Designing a minibinder against the adenosine monophosphate-protein transferase SoFic

Target sequence: MYYYDNLMRVRTHNDMNQWLKFFLTGVIETAKKGIETFHSIFLLQKSVDRSLEKMGKRSVDAYLVMHYLYKKPIISVATVTNIIGKTQQTAYTLISDLEEAKVLHEITGLQRNKLYTFRDYIDLF

Starting binder sequence: DEEDLESKIERLKEGAVYYADKDPLVAEALEILIEFFEEKQELKKLVSDTDDDDNPISDFIDDYFYDRFEKIFDAVLEVLEYLEENE

Predicted structure:
């Protein structure tokens, strides 16, 4: 143990340089993956915006729903109804439009209280 | 918040210039982190044009990357301090 501390200092100094190299390499890899995610989110947002522009008057309500979906990418009809402040029938129509645009996807296996996912967004993470 | 990020980016840029011909691995790591911060900042500006108090994409990204992002940045700053003291 006596020279263990001194041996550890010598090995630790060489190990520190090796550790810094591995650490910095890991930082590079992590940052590159993060940048790829940012680019994918940016492209997805642009794609979604183009799809919503085609909806005419309903695009205003669709943008309100998308604002929620970027925060919480799973949504119910009741929540859509509350967000847009209109009828449940209007909310169903909007969800159908968002499904046709491939923004929302129904979670399979649910028979009641259906949930819809912003799957392309979830899949980026 | 935005001032803090810009200050961090400037410090990384200074380090990247200094280490470009002294330690290529350090310089590369700093340059990639600069790119990471700039891309995050661009996303924040895009959504901030709609509502500064309610930025859903920035909030989700911060929640997802918060611990990794903060820890990585702090660790890189410690590496810079170590290199400066042992120069």
């Amino acid at each position: 143990m006596y020279y263990y501390d001194n041996l550890m200092r010598v090995r630790t100094h060489n190990d520190m340089n090796q550790w810094l190299k591995f650490f910095l390499t890991g930082v590079i890899e992590t940052a590159k993956k993060g940048i790829e995610t940012f680019h994918s989110i940016f492209l997805l947002q642009k794609s979604v915006d183009r799809s919503l522009e085609k909806m005419g008057k309903r695009s205003v309500d669709a943008y309100l729903v998308m604002h929620y979906l970027y925060k919480k990418p799973i949504i119910s009809v009741a929540t859509v109804t509350n967000i847009i402040g209109k009828t449940q029938q209007t909310a169903y129509t909007l969800i159908s439009d968002l499904e046709e645009a491939k923004v929302l996807h129904e979670i399979t296996g649910l028979q009641r209280n259906k949930l819809y996912t912003f799957r392309d967004y979830i899949d980026l993470f | 918040d935005e001032e803090d990020l810009e200050s961090k980016i400037e410090r990384l840029k200074e380090g990247a210039v200094y280490y470009a011909d002294k330690d290529p691995l350090v310089a590369e790591a700093l340059e990639i982190l600069i790119e990471f911060f700039e891309e995050k900042q661009e996303l924040k500006k895009l959504v901030s044009d709609t509502d500064d108090d309610d930025n859903p994409i920035s909030d989700f990204i911060d929640d997802y990357f918060y611990d990794r992002f903060e820890k990585i940045f702090d660790a890189v700053l410690e590496v810079l301090e170590y290199l400066e003291e042992n120069e």

Every structure and every effect on binding described here is a computational prediction, not a measurement.

What happens when the binder carries F60M, in its third helix? Result: a predicted loss. The original Phe60 rests against the target's Tyr121 and Phe125, whereas the Met candidate cannot be placed reliably on the target. A flexible Met may be a poor replacement for a flat ring among aromatic neighbours. The starting sequence remains the best design so far.

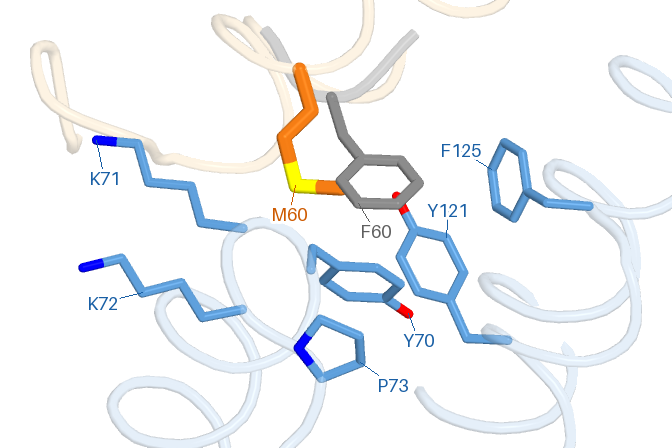
F60M, laid onto the earlier pose near the target's Tyr121 and Phe125, with the old side chain gray, the new one orange and target residues blue. In every panel, a dashed line is a polar contact in that particular model; the text goes by what most predictions agree on, which may be fewer bonds.

How does the binder fare with E35D/E39R/A75L? Result: the modelled interface deteriorates. In the binder's second helix, Glu35 and Glu39 lie against the target's Ile35, and Glu39 also touches and hydrogen-bonds to the target's His39. In the third helix, Ala75 meets the target's Phe23. The candidate shortens a side chain, reverses a charge and adds bulk all at once, and with no dependable pose the cause stays open.

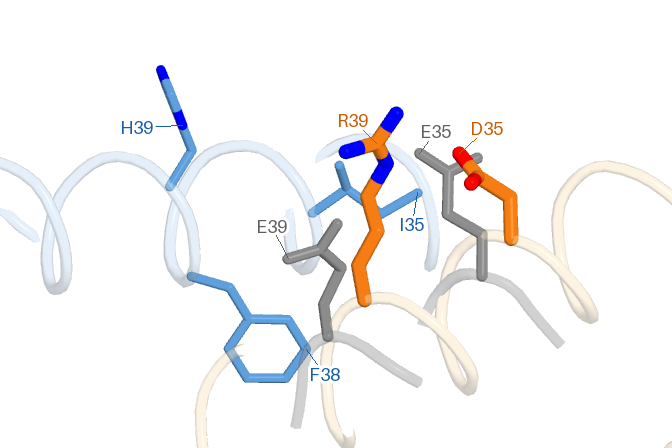
E39R and E35D beside the target's Ile35, Phe38 and His39.

What does A29I do in the second helix? Result: it is predicted to diminish binding. The binder's Ala29 sits against the target's Leu24 and Ile28, and with Ile in its place the binding position becomes uncertain. Ile suits such greasy neighbours chemically, so the likelier problem is a lack of room.

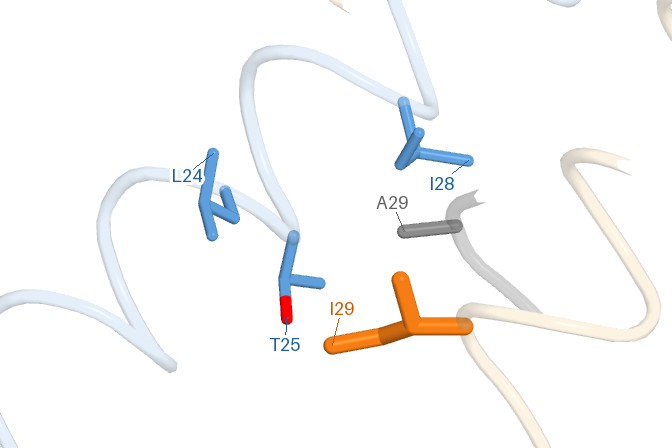
A29I beside the target's Leu24, Thr25 and Ile28.

What follows from I57M, in the loop between the binder's second and third helices? Result: a predicted loss. The binder's Ile57 leans on the target's Gln45 and Tyr70, while the Met candidate finds no convincing pose. Met keeps the nonpolar character, but its unbranched chain may brace the loop less well.

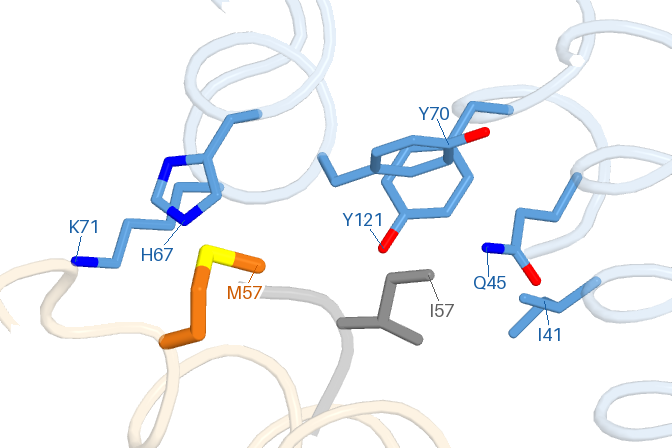
I57M, laid onto the earlier pose near the target's Gln45 and Tyr70.

How does V26A/A29F play out in the second helix? Result: the modelled interface deteriorates. The binder's Val26 only grazes the target's Leu24, while Ala29 fits against both Leu24 and Ile28. No reliable complex emerges for the candidate. Crowding by Phe would agree with the A29I outcome, though V26A may also contribute.

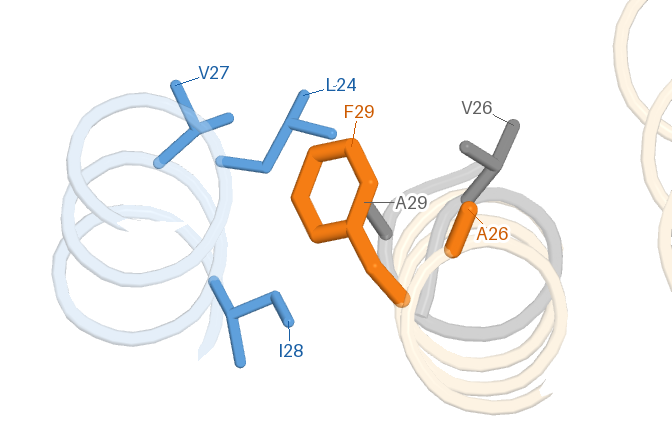
A29F and V26A beside the target's Leu24, Val27 and Ile28.

What comes of D54Q/F65M/A75K? Result: binding is predicted to diminish. The binder's loop residue Asp54 hydrogen-bonds to the target's His67 and forms a salt bridge with its Lys71. The binder's Phe65 covers the target's Gly34 and Phe38, and Ala75 meets the target's Phe23. Removing a negative charge, giving up a ring and putting a charge beside a nonpolar residue could each cost something, but the candidate's uncertain pose cannot separate them.

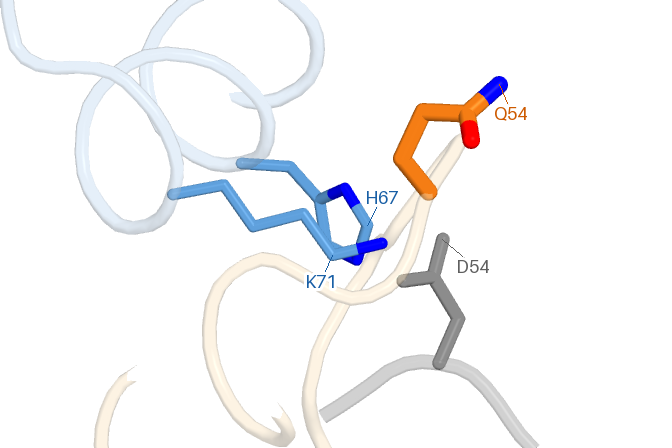
D54Q, laid onto the earlier pose near the target's His67 and Lys71.

What is the effect of L25I/R68S? Result: a predicted loss. The binder's Leu25, in the second helix, lies on the target's Lys21 and Leu24, while its Arg68, in the third, has no lasting contact with the target. The candidate is not placed with confidence. Ile and Ser both favor helices less than the residues they replace, so the effect may arise within the binder.

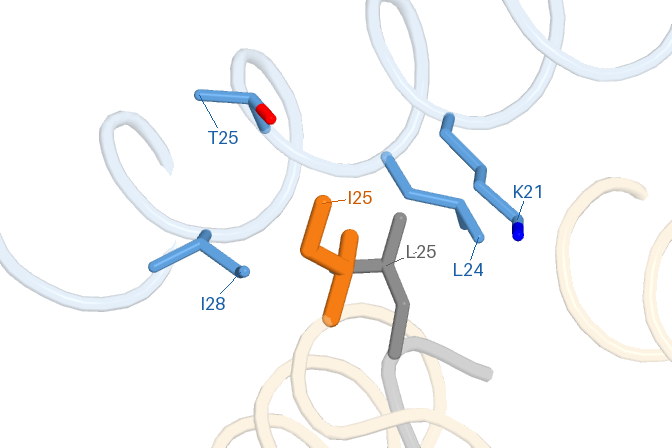
L25I beside the target's Lys21, Leu24, Thr25 and Ile28.

How does L43D, late in the second helix, affect the design? Result: the modelled interface deteriorates. The binder's Leu43 rests on the target's Phe38 and Phe42, and the Asp candidate has no trustworthy pose. A short, charged side chain probably covers these rings poorly and pays a price for leaving water.

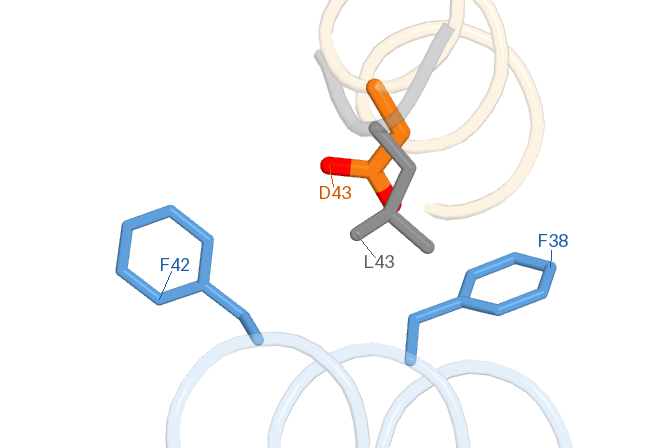
L43D, laid onto the earlier pose near the target's Phe38 and Phe42.

What about V26W, early in the same helix? Result: it is predicted to diminish binding. The binder's Val26 just brushes the target's Leu24. Trp offers far more surface, yet the candidate settles into no clear binding position. So marginal a contact does little to explain the loss.

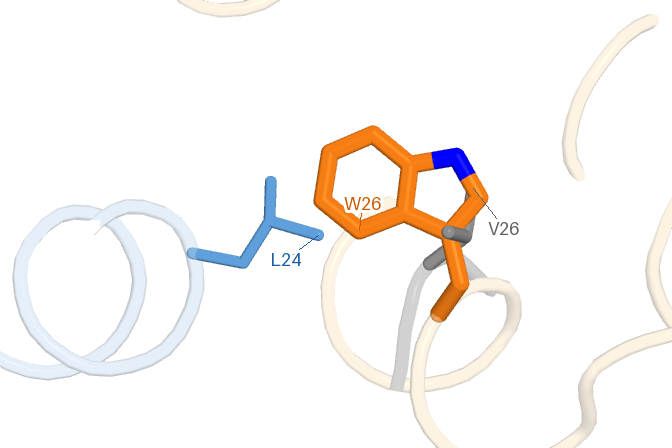
V26W, laid onto the earlier pose near the target's Leu24.

What does the loop make of I57L? Result: a predicted loss. The binder's Ile57 touches the target's Gln45 and Tyr70, but the Leu candidate cannot be positioned reliably. Leu is the same size as Ile and branches farther from the backbone. Together with I57M, this suggests that shape matters here as well as greasiness.

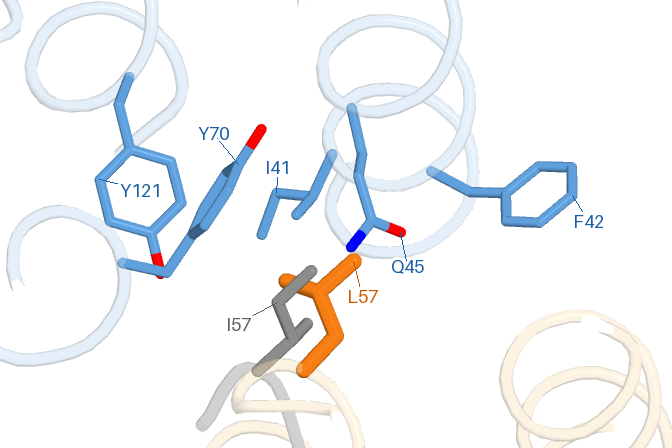
I57L near the target's Ile41, Gln45 and Tyr70.

What happens with I32T, in the middle of the second helix? Result: a large predicted gain. The binder's Thr32 touches the same target residues as Ile did, namely Ile28, Ala31 and Lys32. Elsewhere, the binder's Glu39 stops resting against the target's His39, and its Asp54 loses a backbone hydrogen bond with the target's His67. These contacts do not explain the gain. Perhaps the smaller, partly polar Thr lets the helix sit more comfortably. This candidate becomes the best design so far.

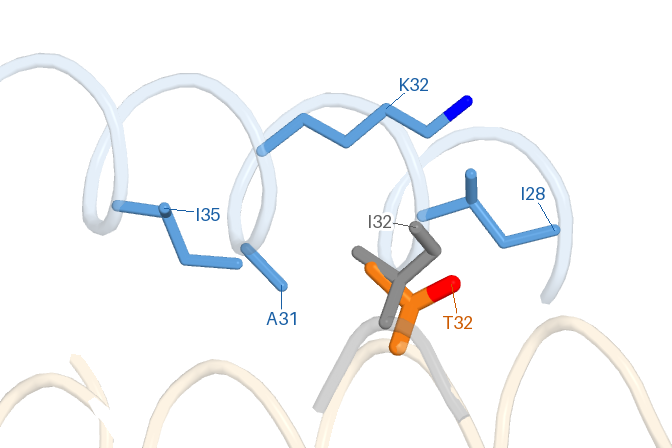
I32T beside the target's Ile28, Ala31, Lys32 and Ile35.

How does L25Y/F36M/D54E fare on this new background? Result: the modelled interface deteriorates. The binder's Tyr25 keeps Leu's contacts with the target's Lys21 and Leu24, reaches its Ile28 and hydrogen-bonds to its Thr25. Met36 covers the target's Ala31, Gly34, Ile35 and Phe38, as Phe did. Asp54 was only skimming the target's His67 and Lys71, and Glu skims His67 alone.

Other contacts appear, including the binder's Tyr64 with the target's Thr37. However, the target's Lys32 loses both its salt bridge with the binder's Glu28 and its contact with Thr32, and the binder's Tyr82 leaves the target's Leu20. New contacts need not mean a better prediction, and no single substitution can be blamed.

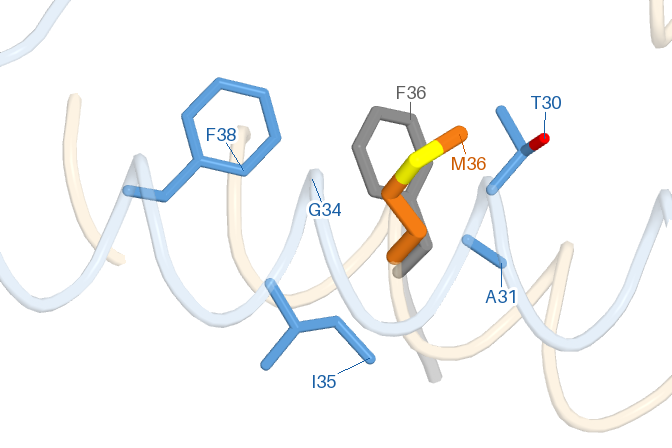
F36M beside the target's Ala31, Gly34, Ile35 and Phe38.

What follows from A29M/P56I/I61V? Result: a large predicted loss. In the best design so far, Ala29 meets the target's Leu24 and Ile28, the loop's Pro56 lies on the target's His67, Tyr70 and Lys71, and Ile61 in the third helix touches the target's Phe38. The candidate has no credible pose. Enlarging position 29 again accompanies a loss, although removing the rigid Pro or trimming Ile61 could matter as much.

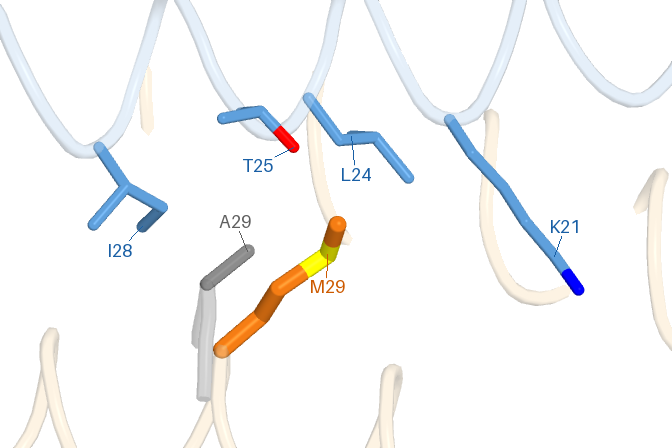
A29M beside the target's Leu24, Thr25 and Ile28.

What does E28F/F36I/F69Y bring? Result: the modelled interface deteriorates sharply. The binder's Glu28 touches the target's Ile28 and pairs with its Lys32. The binder's Phe36 spans the target's Ala31, Gly34, Ile35 and Phe38, and Phe69, in the third helix, meets the target's Thr30 and Ala31. The candidate's placement is unreliable. Phe cannot form the salt bridge, Ile may not fill the shallow space over Gly34 as a ring does, and Tyr adds a hydroxyl that needs a partner, so several causes are plausible.

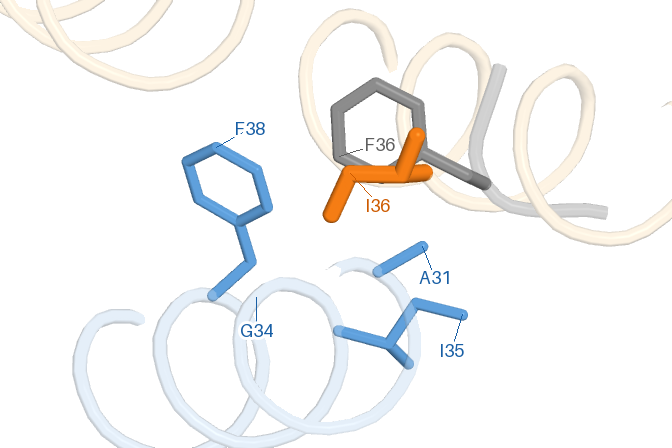
F36I beside the target's Ala31, Gly34, Ile35 and Phe38.

How does the design respond to E28D/F60L? Result: binding is predicted to diminish greatly, and no dependable pose remains. Asp keeps the charge of the binder's Glu28 but may be too short to reach the target's Lys32. Leu removes the ring that Phe60 sets against the target's Tyr121 and Phe125. The outcome agrees with F60M in suggesting a need for that ring, without isolating it.

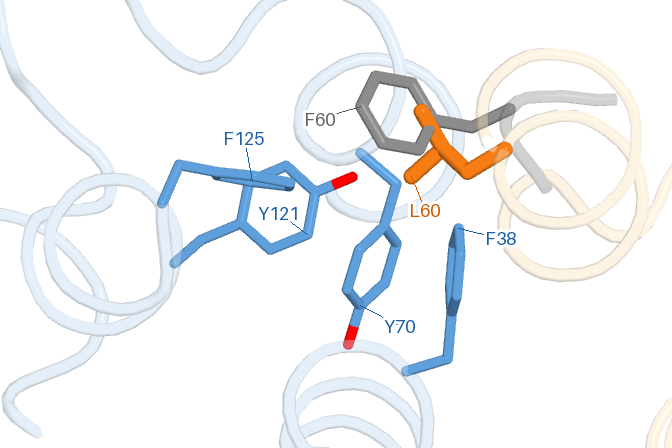
F60L near the target's Tyr121 and Phe125.

What is the effect of D52G/N55D/E85A, which alters the loop and the end of the third helix? Result: the modelled interface improves. None of these positions touches the target steadily, before or after. Elsewhere, the binder's Phe60 gains contact with the target's Lys71, and its Ile61 with the target's Ile41. The benefit appears indirect, perhaps because a flexible Gly and a relocated charge let the loop rearrange, though the credit cannot be divided. All three substitutions join I32T in the best design so far.

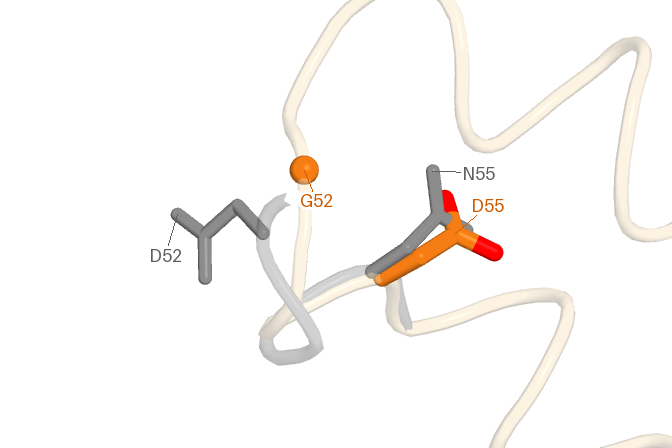
D52G and N55D, with no target residue close enough to be drawn.

What does L43I do? Result: the prediction is essentially unchanged. The binder's Leu43 now touches the target's Phe38, Ile41 and Phe42, and Ile keeps the two rings but misses Ile41. Among other shifts, the binder's Glu39 gains contact with the target's Phe38, while its Leu33 leaves the target's Val27. Unlike Asp, Ile preserves the nonpolar cover, which may be why it is tolerated. Leu43 stays.

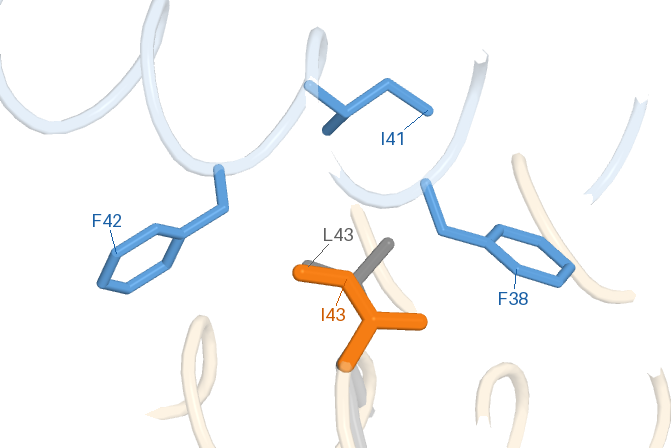
L43I beside the target's Phe38, Ile41 and Phe42.

What comes of L43F/I61N? Result: it is predicted to boost binding. The binder's Phe43 keeps Leu's contacts with the target's Phe38, Ile41 and Phe42, and extends to its Tyr70 and Tyr121. The binder's position 61 shifts from the target's Ile41 to its Phe38. Nearby, the binder's Glu39, Glu42 and Leu46 gain contact with the target's Phe38, Phe42 and Gln45 respectively. The target's Lys32 loses its salt bridge with the binder's Glu28 and its contact with Thr32, and the binder's Leu33 leaves the target's Val27.

A ring filling an aromatic hollow is an appealing explanation, but Asn61 may help too, perhaps by making room. Both substitutions enter the best design so far.

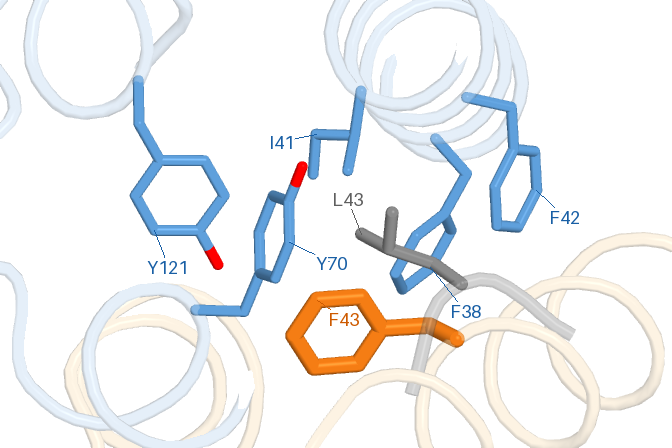
L43F, with the old binder laid onto the new pose, among the target's Phe38, Ile41, Phe42, Tyr70 and Tyr121.

How does F43I/F65L/I72L turn out? Result: a large predicted loss. The binder's Ile43 holds only the target's Phe38, giving up Ile41, Phe42, Tyr70 and Tyr121. Leu65 keeps the target's Thr37 and Phe38 but trades Gly34 for Phe125, while Leu72 adds the target's Phe23 to Val27 and Thr30. The binder's Asp54 and Pro56 regain contact with the target's Lys71, but its Leu46 loses contact with the target's Gln45 and a backbone hydrogen bond with its His67. Emptying the aromatic hollow probably contributes, although Ile43 was tolerated in place of Leu and is not isolated here.

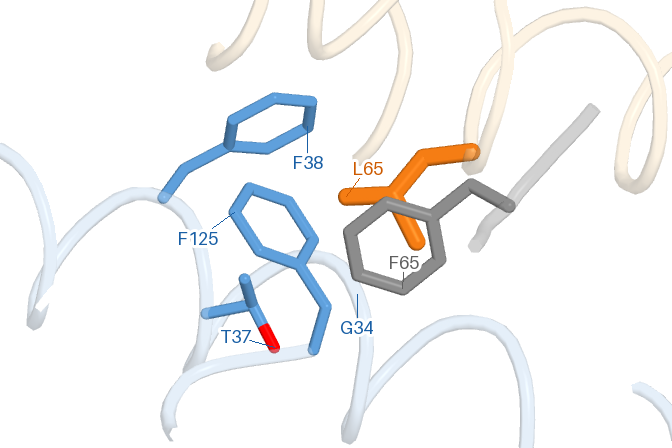
F65L beside the target's Gly34, Thr37, Phe38 and Phe125.

The best design overall carries I32T/L43F/D52G/N55D/I61N/E85A. It shows a large predicted gain over the start, and its interface is modelled with confidence.

Final binder sequence: DEEDLESKIERLKEGAVYYADKDPLVAEALETLIEFFEEKQEFKKLVSDTDGDDDPISDFNDDYFYDRFEKIFDAVLEVLEYLEANE

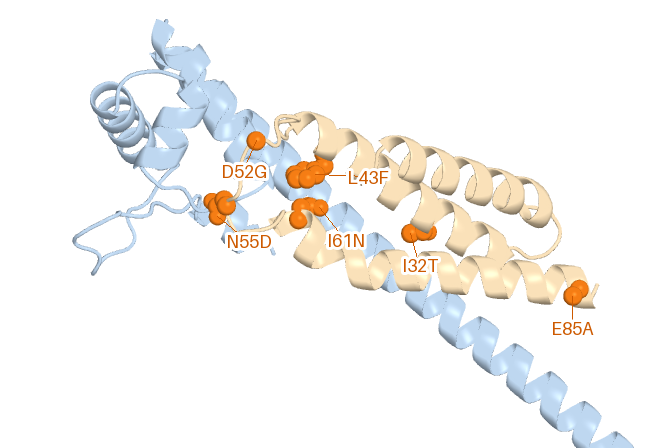
The whole final complex, with the target pale blue, the binder pale orange and the side chains that differ from the start as orange spheres.

What does this target want from a binder? The predictions favor two helices covering a long, largely nonpolar strip that runs from the target's Met16 to its Phe42. At one end, the binder's Ala75, Val76, Val79 and Tyr82 cover the target's Met16, Leu20 and Phe23. Facing the target's Leu24 and Ile28, modest side chains are favored: Ala at binder position 29, and Thr rather than Ile at 32, the one gain traced to a single substitution.

Farther along, the predictions favor rings. The binder's Phe36 and Phe65 lie over the target's Gly34 and Phe38, its Phe43 reaches into the hollow bounded by the target's Phe38, Phe42, Tyr70 and Tyr121, and its Phe60 meets the target's Tyr121 and Phe125. Except at position 60, the evidence for these rings comes from combined substitutions. Polar contacts finish the edge, where the binder's Glu39 hydrogen-bonds to the target's His39, and its Ser48 and Phe60 pair backbone to backbone with the target's His67 and Lys71.

The predictions argue against enlarging binder position 29, putting Trp at 26 or Asp at 43, replacing Ile57 with Met or Leu, and exchanging the interface rings for aliphatic side chains. They also favor attention to binder residues away from the interface, since substitutions there can improve the modelled fit without touching the target.